The binder covers a helix near the C-terminus of a carrier domain-containing protein from Saccharothrix, along with the loop leading into that helix and the short tail beyond it. The surface is rich in charged and polar side chains, with a few small hydrophobic ones between them. The binder is an antibody Fv, numbered sequentially along each chain rather than by an antibody convention. All structures and binding effects here are computed, not measured, and may be mistaken.

Target sequence: MGTTPSPAELAGLISRCTGVAVTDRQLADPTTTFSDLGIDSLGLMGVLAELKRSHGVHRDVEMNTEHTPRELLAVLGQEVAR

Starting Fv: VH: EVQLVESGGGLVQPGGSLRLSCAASGYNIETYFNNWVRQAPGKGLEWVGMIEDSYNILRYNQKFKDRFTISVDKSKNTLYLQMNSLRAEDTAVYYCARSDSGYFGFAFDYWGQGTLVTVSS VL: DIQMTQSPSSLSASVGDRVTITCRASKTIDDELAWYQQKPGKAPKLLIYSASTLQSGVPSRFSGSGSGTDFTLTISSLQPEDFATYYCQQYYSRLYTFGQGTKVEIK

In silico complex, binder last:
């Protein structure tokens, strides 16, 4: 069963995968998109691949750069709540 | 079995208020993305907004942001749409719809049967 | 801000016909597009998500294709129960928008 990363864990994962330094406050903001953070589609694909490996996400998560990291947390939480 | 049942529609005068309810069963409404969609008579579909309560995510079609409020009462497994300052153009059937975003993207996989709101003098 | 334009607005067809409905987005939406069927007095029903993935329980005569801005819904052999209005919907942007609908009527 997968786990939902904390905002701090997600921030660290995003920074490692994309090189974009983000704060957990930015990631908790429900209005800040991946695009607002300067993360492009390739960067986001890398984040999703790492989440699959490191947090046991069993299904493809359909996200794009118009989504927010907080929405990603909610989608991951929905999978775990099953 | 997932089911969504809207209620609270009816006739209201312009400037009035109305609260719609959407009772969910077969899933925990708190942890899913839940939407309101409306359809004026003889017209197409228009997204009103959504809530994912567990992460406090609220998104509104900006057309409605100042007049409509979406909320969840998790103890009743019920989604609400509070509509204020109603206008004739708000006359529509209002649907609630679920997104199972972990599997179906943000498409709406279950819908209620709708509740009619009529705004008229 | 992404406008979805369906074509045609309506069509008449006979049972057994191949029907194609198109949907164009004003900006790229990758594959984040759904198709819904709505019969009079009923709620919409999800047919296809992610542009081409058939929802469980939907007959295989329905198919979807496209990515980017141009999408199609095809019914390979129209059945009596398929006479309905069909809507596309994008969920790429933070403001979800629907096409205006395509009514499929019996000829």
């Amino acid at each position: 069963m997968g786990t939902t990363p904390s905002p701090a864990e997600l921030a660290g994962l995003i920074s490692r995968c994309t090189g974009v330094a983000v704060t957990d406050r930015q990631l908790a903001d429900p209005t800040t998109t991946f695009s607002d953070l300067g993360i492009d589609s390739l960067g986001l694909m890398g984040v999703l691949a790492e989440l699959k490996r490191s947090h046991g996400v069993h299904r493809d998560v359909e996200m794009n750069t118009e989504h927010t990291p907080r929405e990603l947390l909610a989608v991951l939480g929905q999978e775990v709540a099953r | 079995e997932v089911q969504l049942v809207e209620s609270g529609g009816g006739l209201v005068q312009p400037g009035g208020s109305l609260r719609l309810s959407c009772a969910a069963s077969g899933y925990n409404i708190e942890t899913y993305f839940n939407n309101w969609v409306r359809q004026a008579p003889g017209k197409g579909l228009e997204w009103v907004g959504m809530i994912e309560d567990s992460y406090n995510i609220l998104r509104y079609n900006q057309k409605f942001k100042d007049r409509f409020t979406i909320s969840v009462d998790k103890s009743k497994n019920t989604l609400y749409l509070q509509m204020n300052s109603l206008r004739a153009e708000d006359t529509a059937v209002y649907y609630c719809a679920r997104s199972d975003s972990g599997y179906f993207g943000f498409a709406f996989d279950y819908w209620g049967q709708g509740t009619l709101v009529t705004v008229s003098s | 801000d992404i406008q979805m334009t369906q074509s045609p607005s309506s069509l008449s067809a006979s049972v057994g016909d191949r029907v194609t409905i198109t949907c164009r987005a004003s900006k790229t939406i990758d594959d984040e597009l759904a198709w819904y069927q709505q019969k009079p007095g009923k709620a919409p029903k999800l047919l296809i998500y992610s542009a081409s993935t058939l929802q469980s329980g939907v007959p295989s005569r329905f198919s979807g294709s496209g990515s980017g801005t141009d999408f199609t819904l095809t019914i390979s052999s129209l059945q009596p129960e398929d006479f309905a209005t069909y809507y596309c919907q994008q969920y790429y942007s933070r403001l979800y928008t629907f096409g205006q609908g395509t009514k499929v009527e019996i000829k």

The heavy chain lies along the target helix, from Arg70 to Gln78, and its CDR-H3 also reaches target Arg59, Met63, His67 and Arg82. The light chain meets the target loop at Glu62, Asn64 and Glu66, and reaches Glu71 on the helix. Each candidate makes one swap in the parent sequence, the best design up to that point, and is compared with it.

The first candidate is heavy-chain S101G, in CDR-H3, where the serine hydrogen-bonds to target Gln78. It ranks far lower, and the parent sequence stays. No reliable pose emerges, so there are no new contacts to read. Glycine removes the whole side chain and frees the backbone, and either could unsettle the loop.

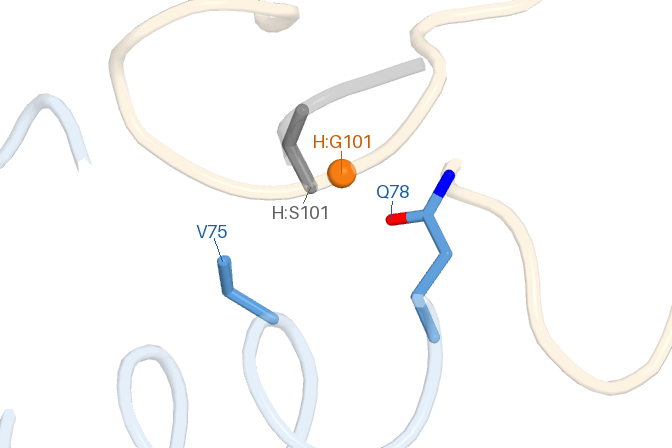
Heavy-chain S101G laid onto the parent pose near target Val75 and Gln78, with the old side chain in gray, the new residue in orange and target residues in blue. Throughout, dashed lines are the polar contacts of just the one model drawn; only those that persist from model to model count as bonds in the text.

Heavy-chain E52R reverses a charge in CDR-H2, at a glutamate that rests against target Ala74. This candidate underperforms badly in silico and is dropped. The complex cannot be modelled with confidence. Arginine may be too long for a spot so close to the helix, and it puts a positive charge in the same loop region as heavy-chain Arg59.

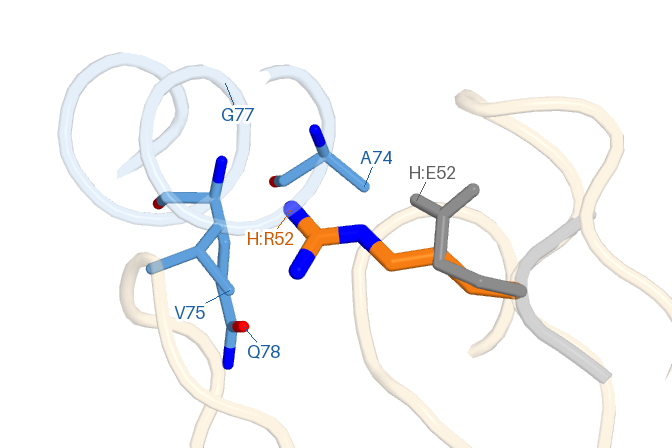
Heavy-chain E52R overlaid on the parent pose, with target Ala74, Val75, Gly77 and Gln78.

Heavy-chain S101A returns to the serine bonded to target Gln78, this time removing only its hydroxyl. The candidate ranks higher and becomes the parent sequence. The alanine just grazes target Val75 and Gln78, while light-chain Tyr92 loses its packing against target Glu66. The serine's hydrogen bond is evidently dispensable. Given the glycine result, what probably counts is a small side chain that restrains the backbone, and a methyl suits the neighboring valine.

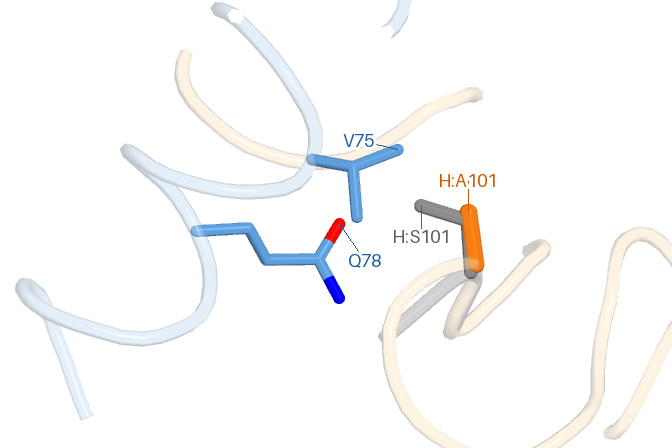
Heavy-chain S101A beside target Val75 and Gln78.

In CDR-L1, light-chain I29V shortens an isoleucine that has no lasting contact with the target. It outperforms the parent sequence in silico and is carried forward. The valine stays clear of the target too, so contacts do not explain the gain. This position usually faces inward and anchors the loop, so a small adjustment in how CDR-L1 sits is one possibility.

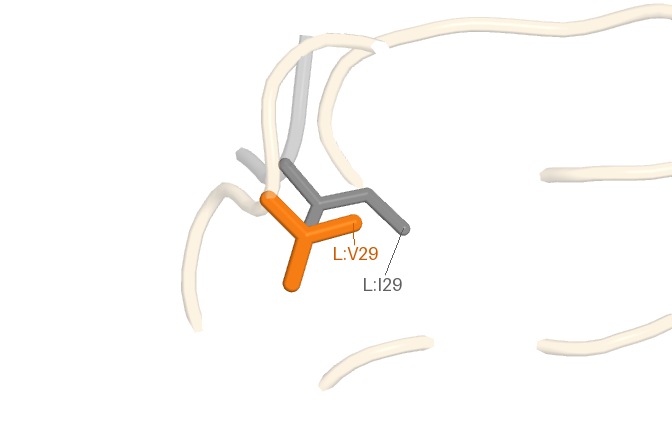
Light-chain I29V, with no target residue close enough to draw.

Heavy-chain A107L enlarges a residue near the base of CDR-H3 that also makes no steady contact with the target. The result is a much lower rank, and the alanine is kept. Leucine gains no contact either. The cost may be internal, since the base of this loop typically packs between the two variable domains, where extra bulk could displace it.

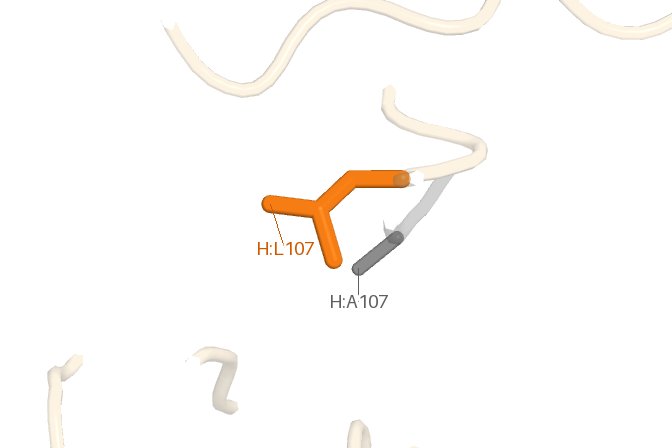
Heavy-chain A107L, with no target residue within drawing range.

Next comes heavy-chain Y55E. This CDR-H2 tyrosine lies against target Arg70, Leu73 and Ala74 and makes a backbone hydrogen bond with Arg70. The candidate ranks far below the parent sequence and is set aside, with no dependable pose. A glutamate might in principle pair with the arginine, but it likely cannot replace a ring that covers the leucine, the alanine and the arginine's aliphatic stem together.

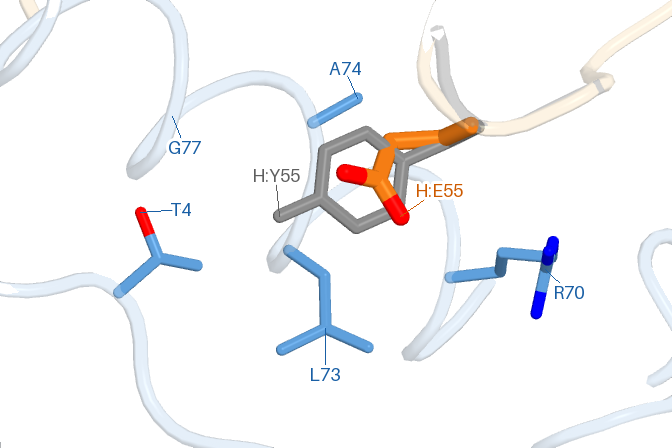
Heavy-chain Y55E placed on the parent pose, with target Thr4, Arg70, Leu73, Ala74 and Gly77.

Heavy-chain I29V trims an isoleucine in CDR-H1 that forms no persistent target contact. It ranks about level with the parent sequence, which is retained. The valine remains out of contact, and heavy-chain Arg98 now comes near the like-charged target Arg82, at no evident net cost. This loop seems to accept either branched side chain.

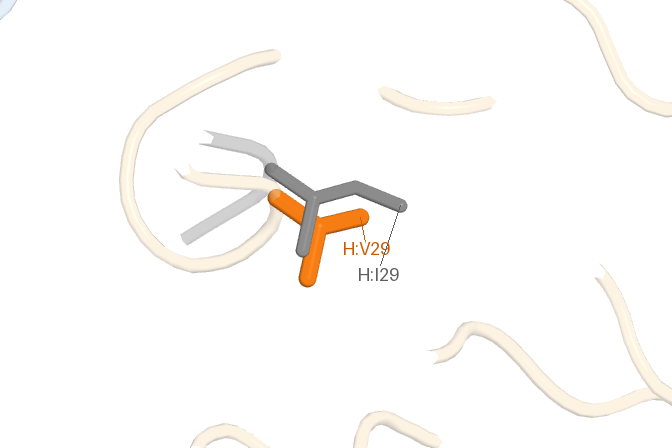
Heavy-chain I29V, with no target residue near enough to show.

Heavy-chain F104S replaces a CDR-H3 phenylalanine that only brushes target Glu62. This one ranks higher and takes over as the parent sequence. The serine has no steady target contact, and heavy-chain Asp100 now lies near target Glu79, a like-charge pairing that hardly explains an improvement. Perhaps a large hydrophobic ring had little to offer beside an acidic residue, and the loop settles more easily without it.

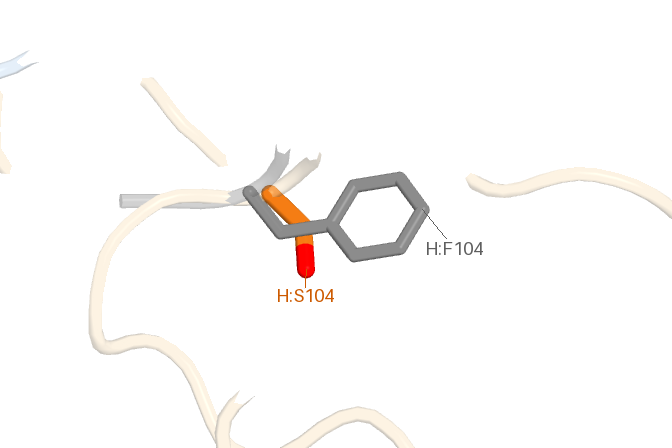
Heavy-chain F104S, with no target residue in range of the close-up.

In CDR-L3, light-chain R94T changes an arginine that forms a salt bridge with target Glu71 and a hydrogen bond to the backbone of target Glu66. In silico the candidate underperforms by a wide margin, so the arginine stays. Threonine packs against target Glu66 and His67 but makes neither polar bond. Heavy-chain Phe106 picks up target Met63, and heavy-chain Asp100 moves away from target Glu79. The added packing apparently cannot make up for a long, positive side chain that ties the target's loop to its helix.

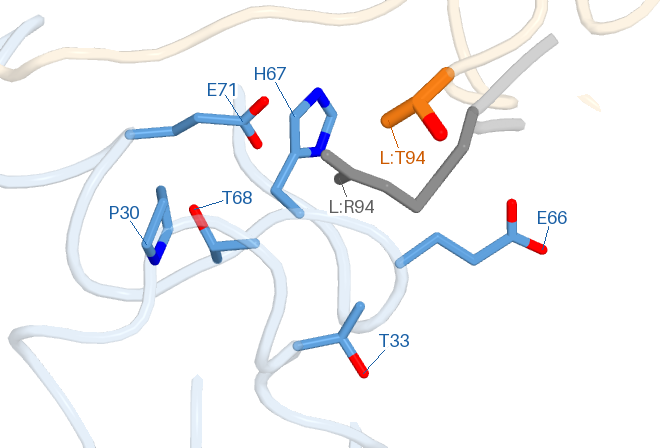
Light-chain R94T among target Pro30, Thr33, Glu66, His67, Thr68 and Glu71.

Heavy-chain D100M alters a CDR-H3 aspartate with mixed surroundings: it hydrogen-bonds to target Gln78 and forms a salt bridge with Arg82, but sits close to the acidic Glu79. The candidate ranks lower and is not kept. Methionine holds no steady contact with the target. In the heavy chain, Tyr32 also lets go of target Gln78 and Phe33 of target Val75, though Phe106 gains target Met63. The aspartate's two polar bonds appear to outweigh the nearby repulsion and may help seat CDR-H1 on the helix.

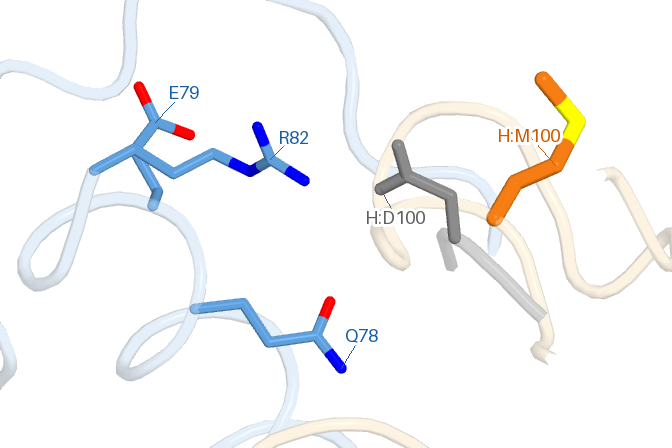
Heavy-chain D100M facing target Gln78, Glu79 and Arg82.

Light-chain Y96P puts proline in place of a CDR-L3 tyrosine that has no sustained contact with the target. It underperforms in silico, leaving the parent sequence unchanged. Proline is likewise out of contact, and heavy-chain Ala101 now packs against target Val75, which does not account for the drop. Losing a ring where the two chains usually meet, or constraining the backbone, could disturb the support for the binding loops.

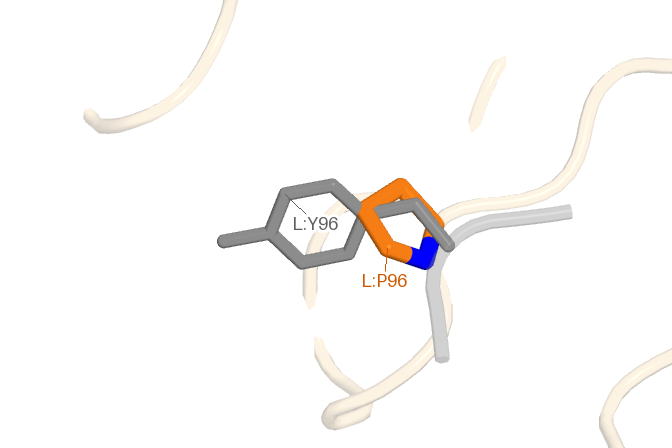
Light-chain Y96P, with no target residue close enough to include.

Heavy-chain A101L grows the alanine that lightly touches target Val75 and Gln78. The parent sequence holds, as this candidate ranks far lower. Leucine does pack against both residues, and it makes a backbone hydrogen bond with target Arg59. However, heavy-chain Phe33 loses target Val75, light-chain Glu32 loses its packing on target Glu62, and heavy-chain Asp100 shifts away from target Glu79. The larger side chain probably wins its own contacts by pushing its neighbors out of place. Taken with glycine and serine, this suggests a site that suits about one methyl group.

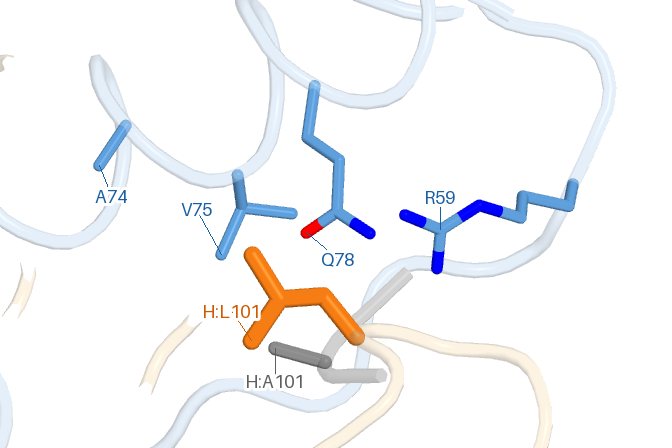
Heavy-chain A101L with target Arg59, Ala74, Val75 and Gln78.

Heavy-chain F106Y adds a hydroxyl to the CDR-H3 ring that lies against target His67. Its rank falls steeply, and phenylalanine is retained. Tyrosine keeps the histidine contact, and the only listed change elsewhere is that heavy-chain Asp100 is no longer close to target Glu79, so the contacts leave the loss unexplained. The hydroxyl gains no hydrogen bond to the target and may be crowded or buried without a partner.

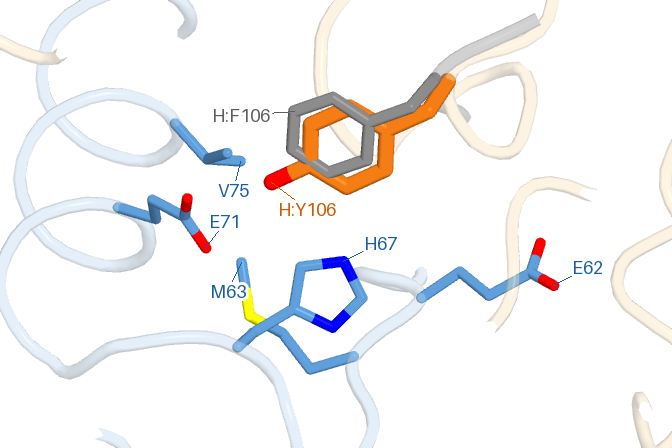
Heavy-chain F106Y with target Glu62, Met63, His67, Glu71 and Val75.

In CDR-H1, heavy-chain F33Q exchanges a ring that spans target Glu71, Ala74 and Val75 for a flexible amide. The candidate heavily underperforms in silico and is discarded. Its placement on the target is too uncertain to interpret. Glutamine presumably cannot cover the small hydrophobic patch in the middle of the helix as a flat ring does.

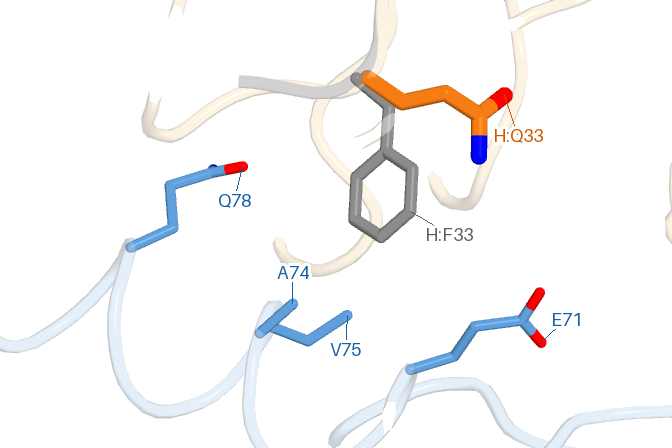
Heavy-chain F33Q superposed on the parent pose, with target Glu71, Ala74, Val75 and Gln78.

Light-chain Y92K changes a CDR-L3 tyrosine that packs against target Asn64 and makes a backbone hydrogen bond with it. The two designs rank much the same, and the parent sequence stands. Lysine loses the packing but keeps the backbone bond, and it forms no salt bridge with the acidic residues nearby. The main chain therefore seems to matter more here than the ring.

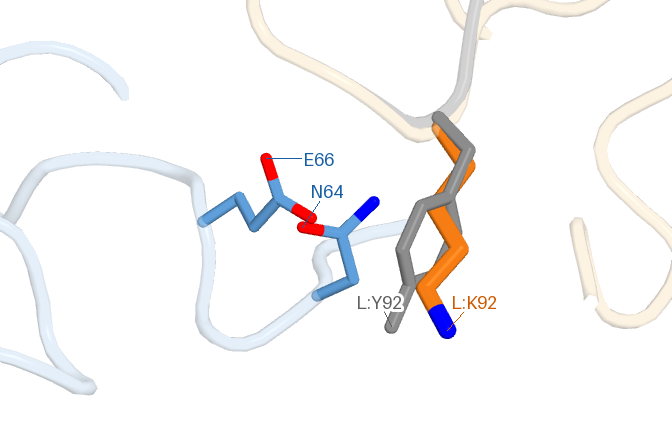
Light-chain Y92K next to target Asn64 and Glu66.

The best design overall carries heavy-chain S101A and F104S together with light-chain I29V. It ranks far higher than the starting Fv, although its predicted interface is only moderately confident.

Final Fv: VH: EVQLVESGGGLVQPGGSLRLSCAASGYNIETYFNNWVRQAPGKGLEWVGMIEDSYNILRYNQKFKDRFTISVDKSKNTLYLQMNSLRAEDTAVYYCARSDAGYSGFAFDYWGQGTLVTVSS VL: DIQMTQSPSSLSASVGDRVTITCRASKTVDDELAWYQQKPGKAPKLLIYSASTLQSGVPSRFSGSGSGTDFTLTISSLQPEDFATYYCQQYYSRLYTFGQGTKVEIK

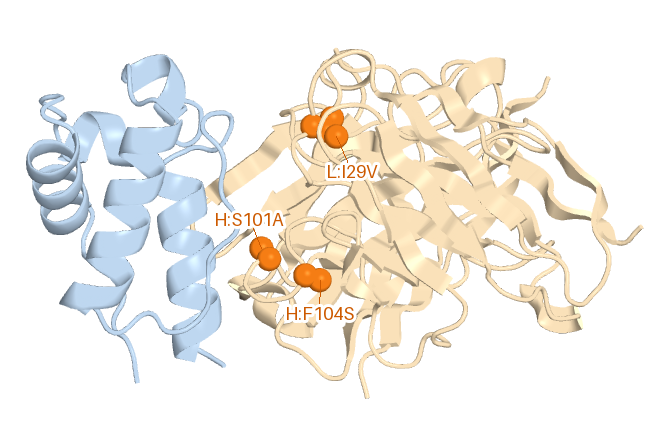
The whole final complex, with the target in pale blue, the binder in pale orange and the side chains that differ from the start as orange spheres.

For this target, the predictions favor aromatic cover on the helix, with polar anchors around it. Heavy-chain Phe33 lies over target Glu71, Ala74 and Val75, and heavy-chain Tyr55 over target Arg70, Leu73 and Ala74. Heavy-chain Phe106, without a hydroxyl, suits target His67. The favored anchors are light-chain Arg94 for target Glu71 and the Glu66 backbone, and heavy-chain Asp100 for target Gln78 and Arg82. Heavy-chain Arg59 also pairs with target Glu71, and light-chain Glu32 and Ser50 hydrogen-bond to the target loop, though none of these three was varied.

Elsewhere the predictions lean toward modest side chains: alanine at heavy-chain 101 and 107, serine at heavy-chain 104 and valine at light-chain 29. Heavy-chain 29 tolerates valine, and light-chain 92 tolerates lysine with its backbone bond intact. The changes they disfavor are polar replacements for the rings on the helix, loss of the charged anchors, arginine at heavy-chain 52, proline at light-chain 96, glycine at heavy-chain 101, and added bulk at heavy-chain 101 or 107, even when that bulk makes new contacts.